A binder for this site on acyl-CoA thioesterase had to cover a patch of exposed β-strands rich in valine and leucine while accommodating the arginines and glutamate around it. Nonpolar side chains favor being buried, whereas charged ones give up their water reluctantly unless offered a partner.

Target sequence: MDQPLARTAFVHHTTIDTRWMDNDAYGHVNNVVYYSFFDTAVNRWLIERGLLDVEHSPVIGLVVETGCRYFAPLAFPDRITAGLRVSRIGTSSVRYEIALFRNDDETASAAGHFTHVYVDRATRRPAPIPAATRDALATLLVES

Starting sequence of the 76-residue minibinder: NKLYNMIIRVLIIEKDEGGKPYIMRQFDVNVRATLEQAIEDANMYYDAGEYYLKEDGIDGKVVVQVILEGKVIWER

Backbone model:
């Protein structure tokens, strides 16, 4: 994570536009906003593939751990490409890695991760990742 | 029952080489719920966090807090 990451190190890419309100008083995207970019990248990927219905899915991923490293600032009106990959798939957990690429930059401005633990909504207890979700997550897996 | 805007704060606490606790990770979840619902959700995050620590072999603990108007009103 200490080395700049190239776009090609990530399996899936999606575009997120920055907004006027994302900038703090110093003209840069506030660190708390970075986590919203990560959430957007992961949940959009899930929703687009029919793997998450926010209201009805009986088993859902809960964030249990997250972090981010910052290499260069982001600012409105930058266009962000979020690169997504999976580094680990457990029985009930998945660790996503997300890199944020500013505009046409070839190396990441930020690299983050977060871990979902899948939970049965009715019992509120950890539950195995649903089979369809596991199969889809495997397509993002990049072992190291 | 009355709905409140609250924060569920999740902390993962690990020990350093000297056995001193430090916060390894912290994140917040915004909720609009009854107090009872927020506590139930906090317990769900606690159980998921404890599962994560066990699965990854991390020697640590999870603390969850329900925060209303800047004050911790419940903790586990």
């Amino acid at each position: 994570m200490d080395q700049p990451l190239a776009r090609t190190a990530f399996v899936h890419h999606t575009t997120i536009d920055t907004r006027w309100m994302d900038n703090d008083a110093y003209g840069h995207v506030n660190n708390v906003v970075y986590y919203s970019f990560f959430d957007t990248a992961v949940n959009r990927w899930l929703i687009e593939r029919g793997l998450l219905d926010v209201e009805h899915s009986p088993v859902i991923g809960l964030v249990v751990e997250t972090g981010c490293r910052y290499f260069a600032p982001l600012a409105f009106p930058d266009r962000i490409t979020a690169g997504l990959r999976v580094s680990r798939i457990g029985t009930s957990s998945v660790r996503y890695e997300i890199a944020l690429f500013r505009n046409d930059d070839e190396t990441a401005s930020a690299a983050g991760h977060f871990t979902h633990v899948y939970v049965d909504r009715a019992t509120r207890r950890p539950a195995p990742i649903p089979a369809a979700t596991r199969d889809a997550l495997a397509t993002l897996l990049v072992e190291s | 029952n009355k709905l409140y805007n609250m924060i569920i704060r999740v902390l993962i606490i690990e020990k350093d080489e000297g056995g001193k606790p430090y916060i390894m990770r912290q994140f917040d979840v915004n909720v609009r719920a009854t107090l009872e619902q927020a506590i139930e959700d906090a317990n769900m995050y606690y159980d998921a966090g404890e599962y994560y620590l066990k699965e990854d072999g991390i020697d640590g603990k999870v603390v969850v807090q329900v925060i209303l108007e800047g004050k911790v009103i419940w903790e586990r």

All structures and binding effects here were computed rather than measured, and may be mistaken.

The starting design served as the current lead. The first variant put tyrosine in place of Phe27, on the binder's second strand, and aspartate in place of Met44, on its helix. Phe27 had touched target Val63, Val64 and Thr66, and Met44 target Leu62, Val119 and Arg124. The pair was predicted to be harmful. No reliable bound structure emerged. A charge among nonpolar neighbors may have been costly, though neither change was tested alone.

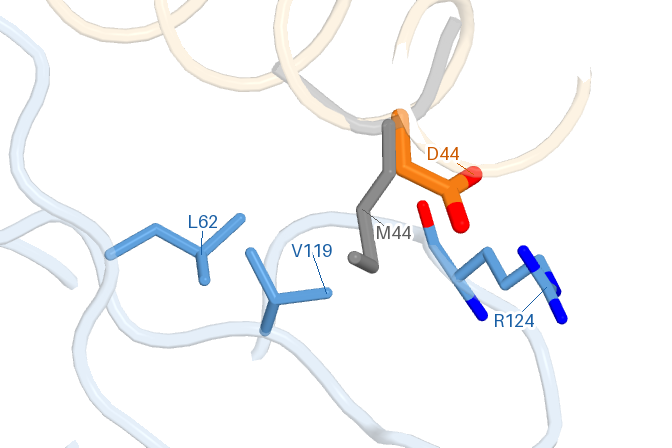
Aspartate (orange) in place of Met44 (gray), overlaid on the lead's pose, with target Leu62, Val119 and Arg124 (blue). Only one of the repeated predictions is pictured each time, with dashes for its possible hydrogen bonds; the text follows the consensus of the predictions, so the two can differ.

Next came lysine in place of Asp56, a binder helix residue that formed a salt bridge with target Arg88. This was expected to reduce affinity greatly. The variant could not be placed with confidence, but exchanging an attraction for repulsion between like charges was a likely cause.

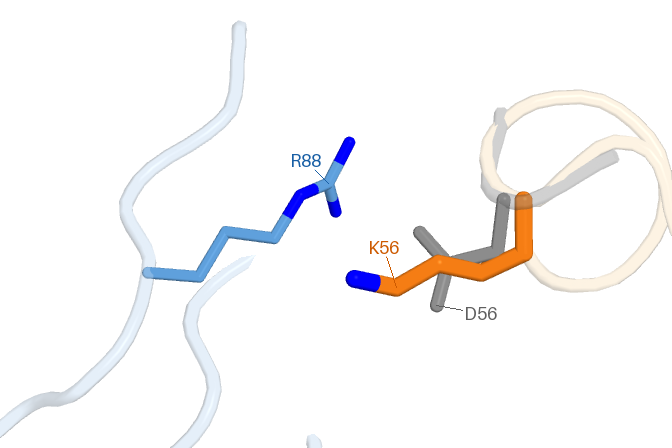
Lysine in place of Asp56, overlaid on the lead's pose, with target Arg88.

Phenylalanine in place of Tyr51 was combined with proline in place of Asp56, the partner of target Arg88. Tyr51, also on the binder's helix, had hydrogen-bonded to target Ser92 and lain against it, Val117 and Pro126. The combination was predicted to be harmful. Its binding geometry was uncertain. It removed a hydroxyl and a charge, and proline can disrupt helices, so several explanations remained open.

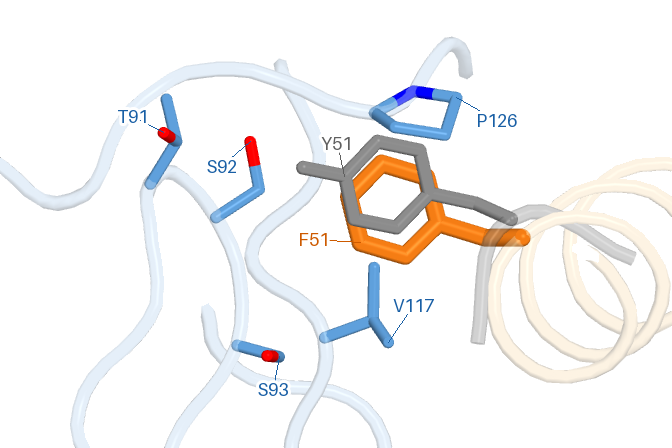
Phenylalanine in place of Tyr51, overlaid on the lead's pose, with target Ser92, Val117 and Pro126.

Another helix variant carried aspartate in place of Glu40 and asparagine in place of Asp47, which had formed salt bridges with target Arg124 and Arg125, respectively. Together they were expected to enhance affinity, and this became the current lead. Asp40 kept the salt bridge and also rested against target Arg124, while Asn47 hydrogen-bonded to that arginine's backbone. This fit may have outweighed losses elsewhere: binder Asp41's salt bridge to the same arginine, and the packing of binder Arg25 and Met44 against target Glu65 and Leu62, respectively. Neither change could be credited alone.

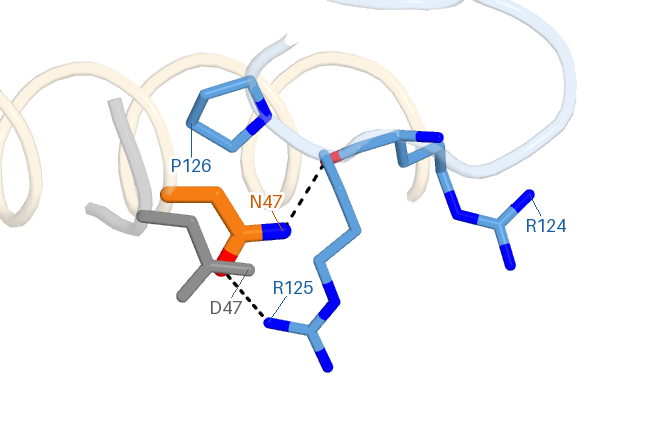
Asparagine in place of Asp47, with target Arg124, Arg125 and Pro126.

Tryptophan was then tried in place of Asn47, the binder's link to the backbone of target Arg124. The change was predicted to be harmless, but offered no gain and was not kept. The ring lay against target Arg125, perhaps making up for the missing hydrogen bond.

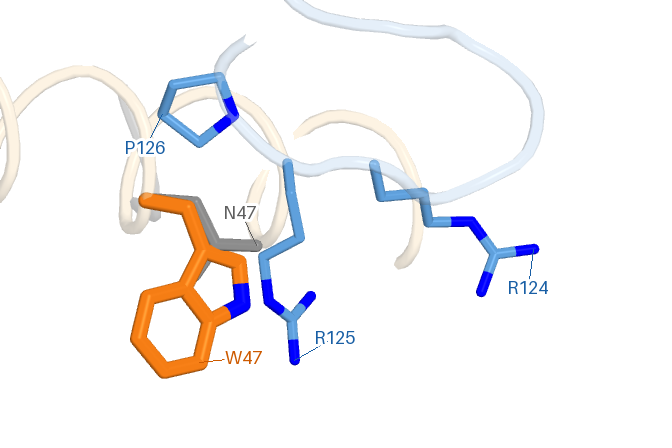
Tryptophan in place of Asn47, with target Arg124, Arg125 and Pro126.

Arginine in place of Asp40 reversed the charge of a binder residue paired with target Arg124. Affinity was expected to stay about the same, and the lead stood. Arg40 still touched that arginine without a salt bridge, suggesting that this charge pair contributed little, as is common where water screens charges.

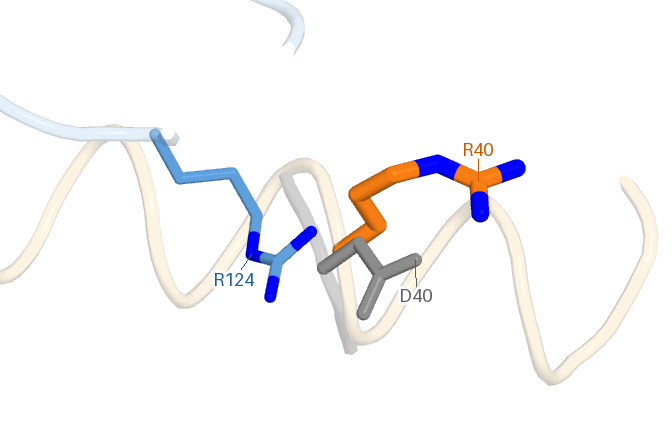
Arginine in place of Asp40, with target Arg124.

On the binder's second strand, serine went in place of Arg25, which had made a salt bridge with target Glu65 and a hydrogen bond to the backbone of target Thr66. This was predicted to be very helpful, and the variant became the current lead. Ser25 retained the hydrogen bond and settled against target Glu65, as did binder Ile12 and Met24, while binder Phe27 gained contact with target Thr66. Binder Asp40 parted from target Arg124, and binder Tyr45 from target Val63. A small side chain probably let the strands of the two proteins fit more closely, which seemed to matter more than the salt bridges.

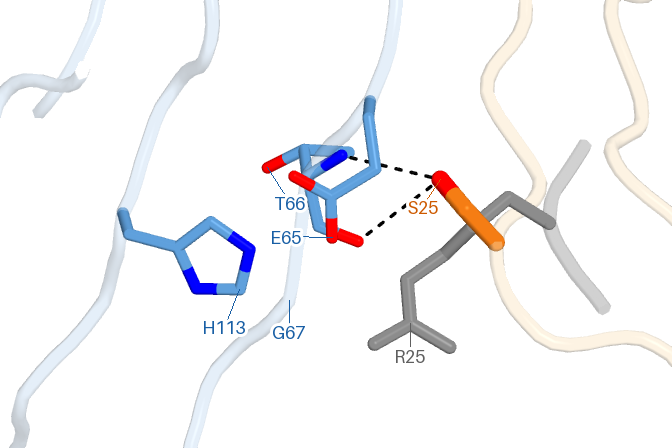
Serine in place of Arg25, with target Glu65, Thr66, Gly67 and His113.

The same binder position, beside target Glu65 and Thr66, next received histidine in place of Ser25. A large reduction in affinity was expected, so serine stayed. His25 kept serine's contacts and binder Asp40 rejoined target Arg124, but binder Ile12 lost target Glu65 and binder Phe27 lost target Thr66. Like arginine, histidine may have been bulky enough to hold its neighbors away.

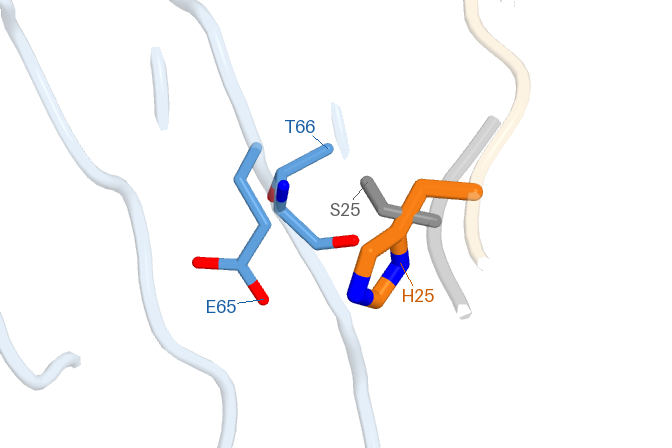
Histidine in place of Ser25, with target Glu65 and Thr66.

Further along that strand came valine in place of Phe27, whose ring had covered target Val63, Val64 and Thr66. The change was expected to enhance affinity and was carried into the current lead. Val27 touched target Val63, Glu65 and Thr66. Binder Asp40 regained its packing and salt bridge with target Arg124, while binder Met44 drew away from target Leu62. Valine is compact and favors β-strands, and either property could have helped.

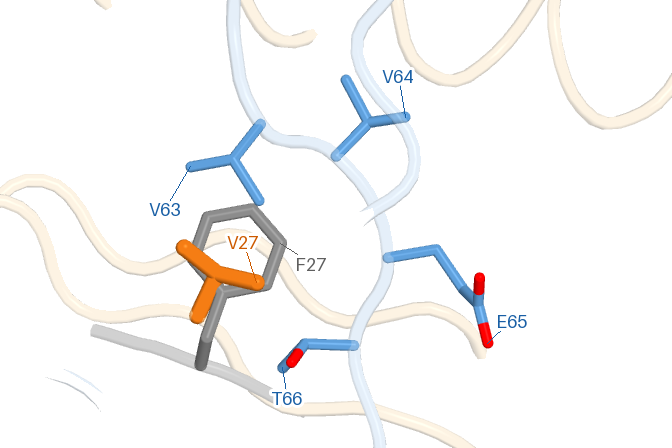
Valine in place of Phe27, with target Val63, Val64, Glu65 and Thr66.

In the binder's helix, tyrosine in place of Met44 accompanied isoleucine in place of Ala48. The methionine had touched target Val119 and Arg124, and the alanine target Val117. This variant was predicted to be harmful. Tyr44 met target Leu62 and Arg124, and Ile48 reached target Leu62, Val117, Val119 and Pro126. Polar contacts appeared elsewhere, but binder Val27 lost target Thr66 and binder Asp40 lost target Arg124. The added bulk may have shifted the binder, so that touching more residues did not mean fitting better.

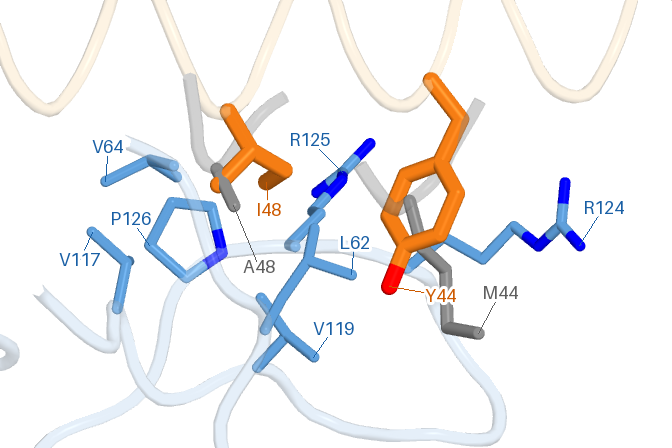
Isoleucine in place of Ala48 and tyrosine in place of Met44, with target Leu62, Val117, Val119, Arg124 and Pro126.

Alanine in place of Gly49 added a methyl group where the binder's helix only grazed target Val64. It was predicted to be harmless, without benefit, and glycine remained. Ala49 made fuller contact with that valine, but the contacts around target Arg124 rearranged, with binder Asp40 losing its salt bridge and Asn47 its hydrogen bond. Gains and losses may have cancelled.

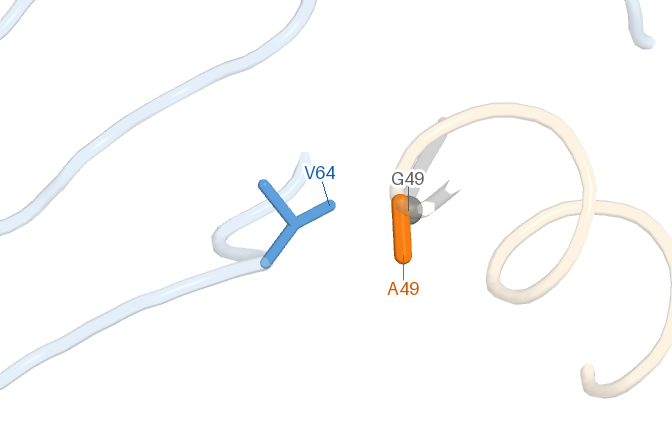
Alanine in place of Gly49, with target Val64.

The next variant had glutamate in place of Asn47 and histidine in place of Ala48, binder residues that had engaged the backbone of target Arg124 and touched target Val117, respectively. It was expected to reduce affinity sharply. With no dependable model of the complex, the cause was unclear, though a large polar ring could have crowded the nonpolar patch.

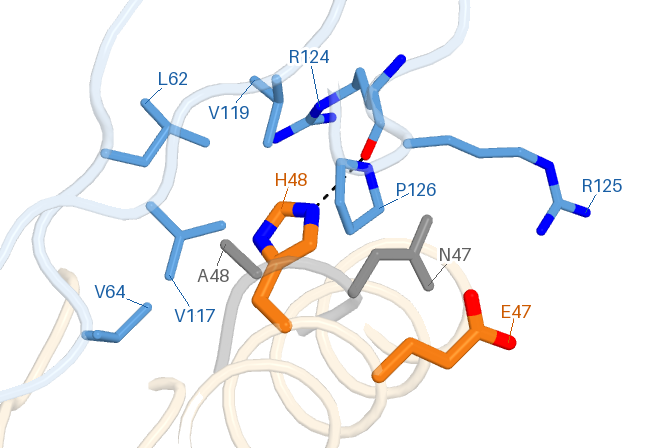
Histidine in place of Ala48 and glutamate in place of Asn47, with target Val117, Val119, Arg124 and Arg125.

Phenylalanine in place of Tyr52 removed the hydroxyl from a binder helix residue lying across target Val64, Glu65 and Thr115. Predicted affinity hardly moved, and the lead kept tyrosine. Phe52 touched the same residues, which suggested that the ring did most of the work.

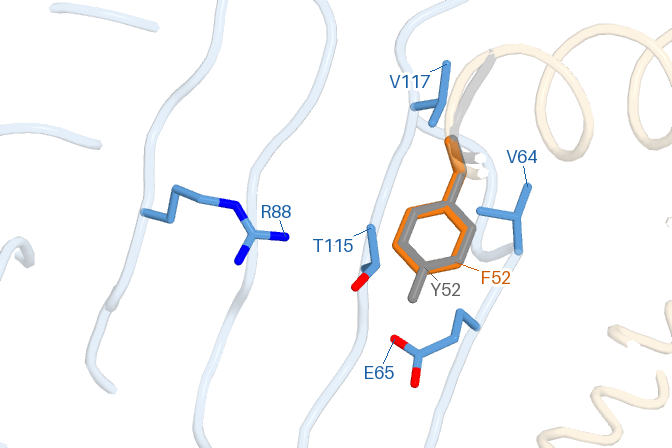
Phenylalanine in place of Tyr52, with target Val64, Glu65 and Thr115.

Phenylalanine in place of Tyr45 was paired with glutamate in place of Ala48, where the binder's helix had rested on target Leu62 and Val117, respectively. These changes were predicted to be very harmful. No trustworthy bound arrangement was found. Burying a carboxylate against valine seemed the likelier problem, although the lost hydroxyl could not be ruled out.

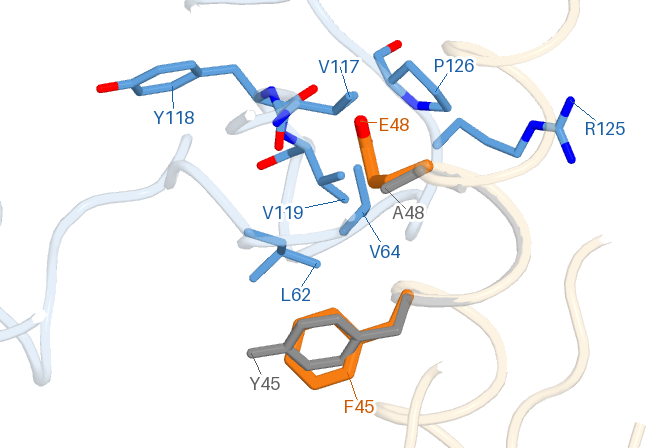
Glutamate in place of Ala48 and phenylalanine in place of Tyr45, overlaid on the lead's pose, with target Leu62, Val64, Val117 and Val119.

Asparagine in place of Gly49 came with lysine in place of Glu55. The binder's glycine had just brushed target Val64, while its glutamate, further along the helix, had formed a salt bridge with target Arg88 and a hydrogen bond with target Ser93. Affinity was expected to fall steeply. The new contacts could not be established, but lysine may have repelled the arginine, and asparagine may have lacked room.

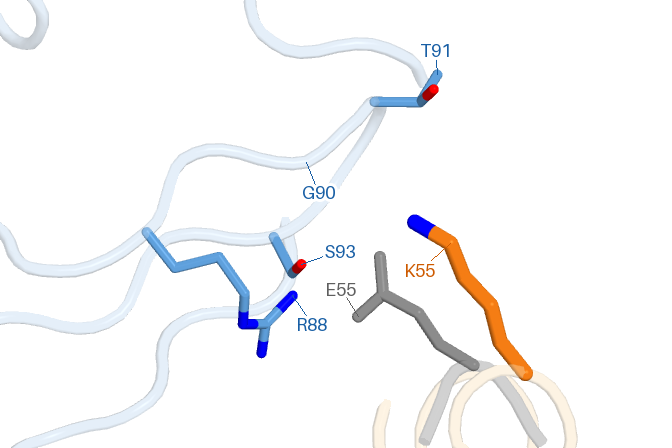
Lysine in place of Glu55, overlaid on the lead's pose, with target Arg88, Thr91 and Ser93.

Back on the binder's second strand, serine went in place of Met24, which had leaned on target Glu65. The change was predicted to be harmless but no improvement, and was not adopted. Ser24 only skimmed target Thr66, while binder Met44 regained target Leu62. The contact made by binder Met24 was apparently dispensable.

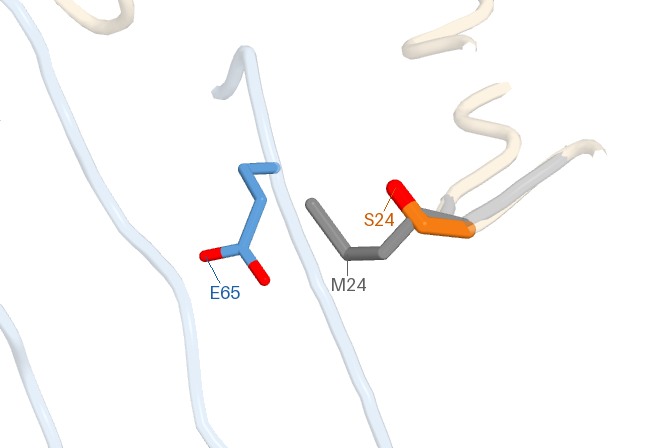
Serine in place of Met24, with target Glu65.

Arginine in place of Tyr45 and asparagine in place of Tyr52 exchanged aromatic residues on the binder's helix for more polar ones. Tyr45 had touched target Leu62, and Tyr52 target Val64, Glu65 and Thr115. The pair was predicted to be strongly harmful. Arg45 still reached target Leu62, but Asn52 kept only target Val64, and binder Met24 lost target Glu65. Poorer coverage of the nonpolar surface was a plausible reason, with each change's share unknown.

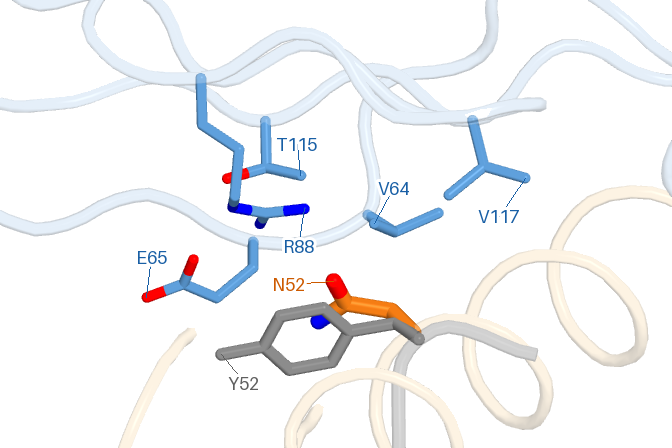
Asparagine in place of Tyr52, with target Val64, Glu65 and Thr115.

The best design overall carried serine in place of Arg25, valine in place of Phe27, aspartate in place of Glu40 and asparagine in place of Asp47. Its interface was modelled with confidence, and its predicted binding was far better than the starting design's.

Its sequence: NKLYNMIIRVLIIEKDEGGKPYIMSQVDVNVRATLEQAIDDANMYYNAGEYYLKEDGIDGKVVVQVILEGKVIWER

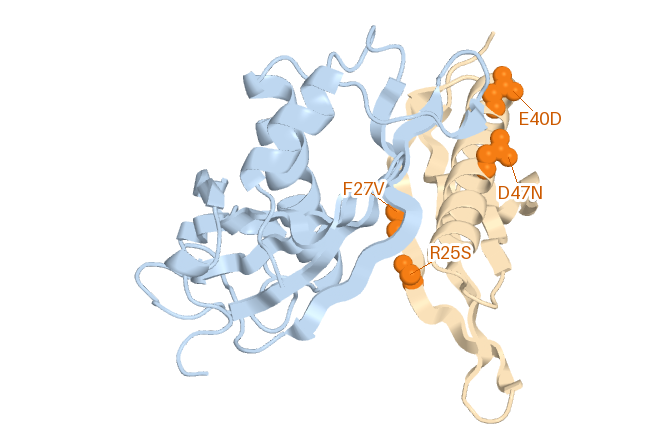
The whole final complex, with the target pale blue, the binder pale orange and the side chains that differ from the start as orange spheres.

Against this target, the predictions favored a binder strand lying close along target Val63 to Thr66, with compact side chains: serine rather than arginine or histidine at binder position 25, and valine rather than phenylalanine at 27. Over the nonpolar patch, they favored keeping the binder's Met44, a small Ala48 and aromatic rings at 45, 51 and 52, although most of that evidence came from paired changes. They also favored acidic residues at binder positions 55 and 56, facing target Arg88. Binder Asp40 and Asn47 were preferred as a pair to the starting residues, yet each tolerated a very different replacement, as did Met24. The features to avoid, by these predictions, were bulk at binder position 25, positive charge opposite target Arg88 and, less certainly, large or charged residues at 48 or polar replacements for the side chains covering the target's valines and leucine.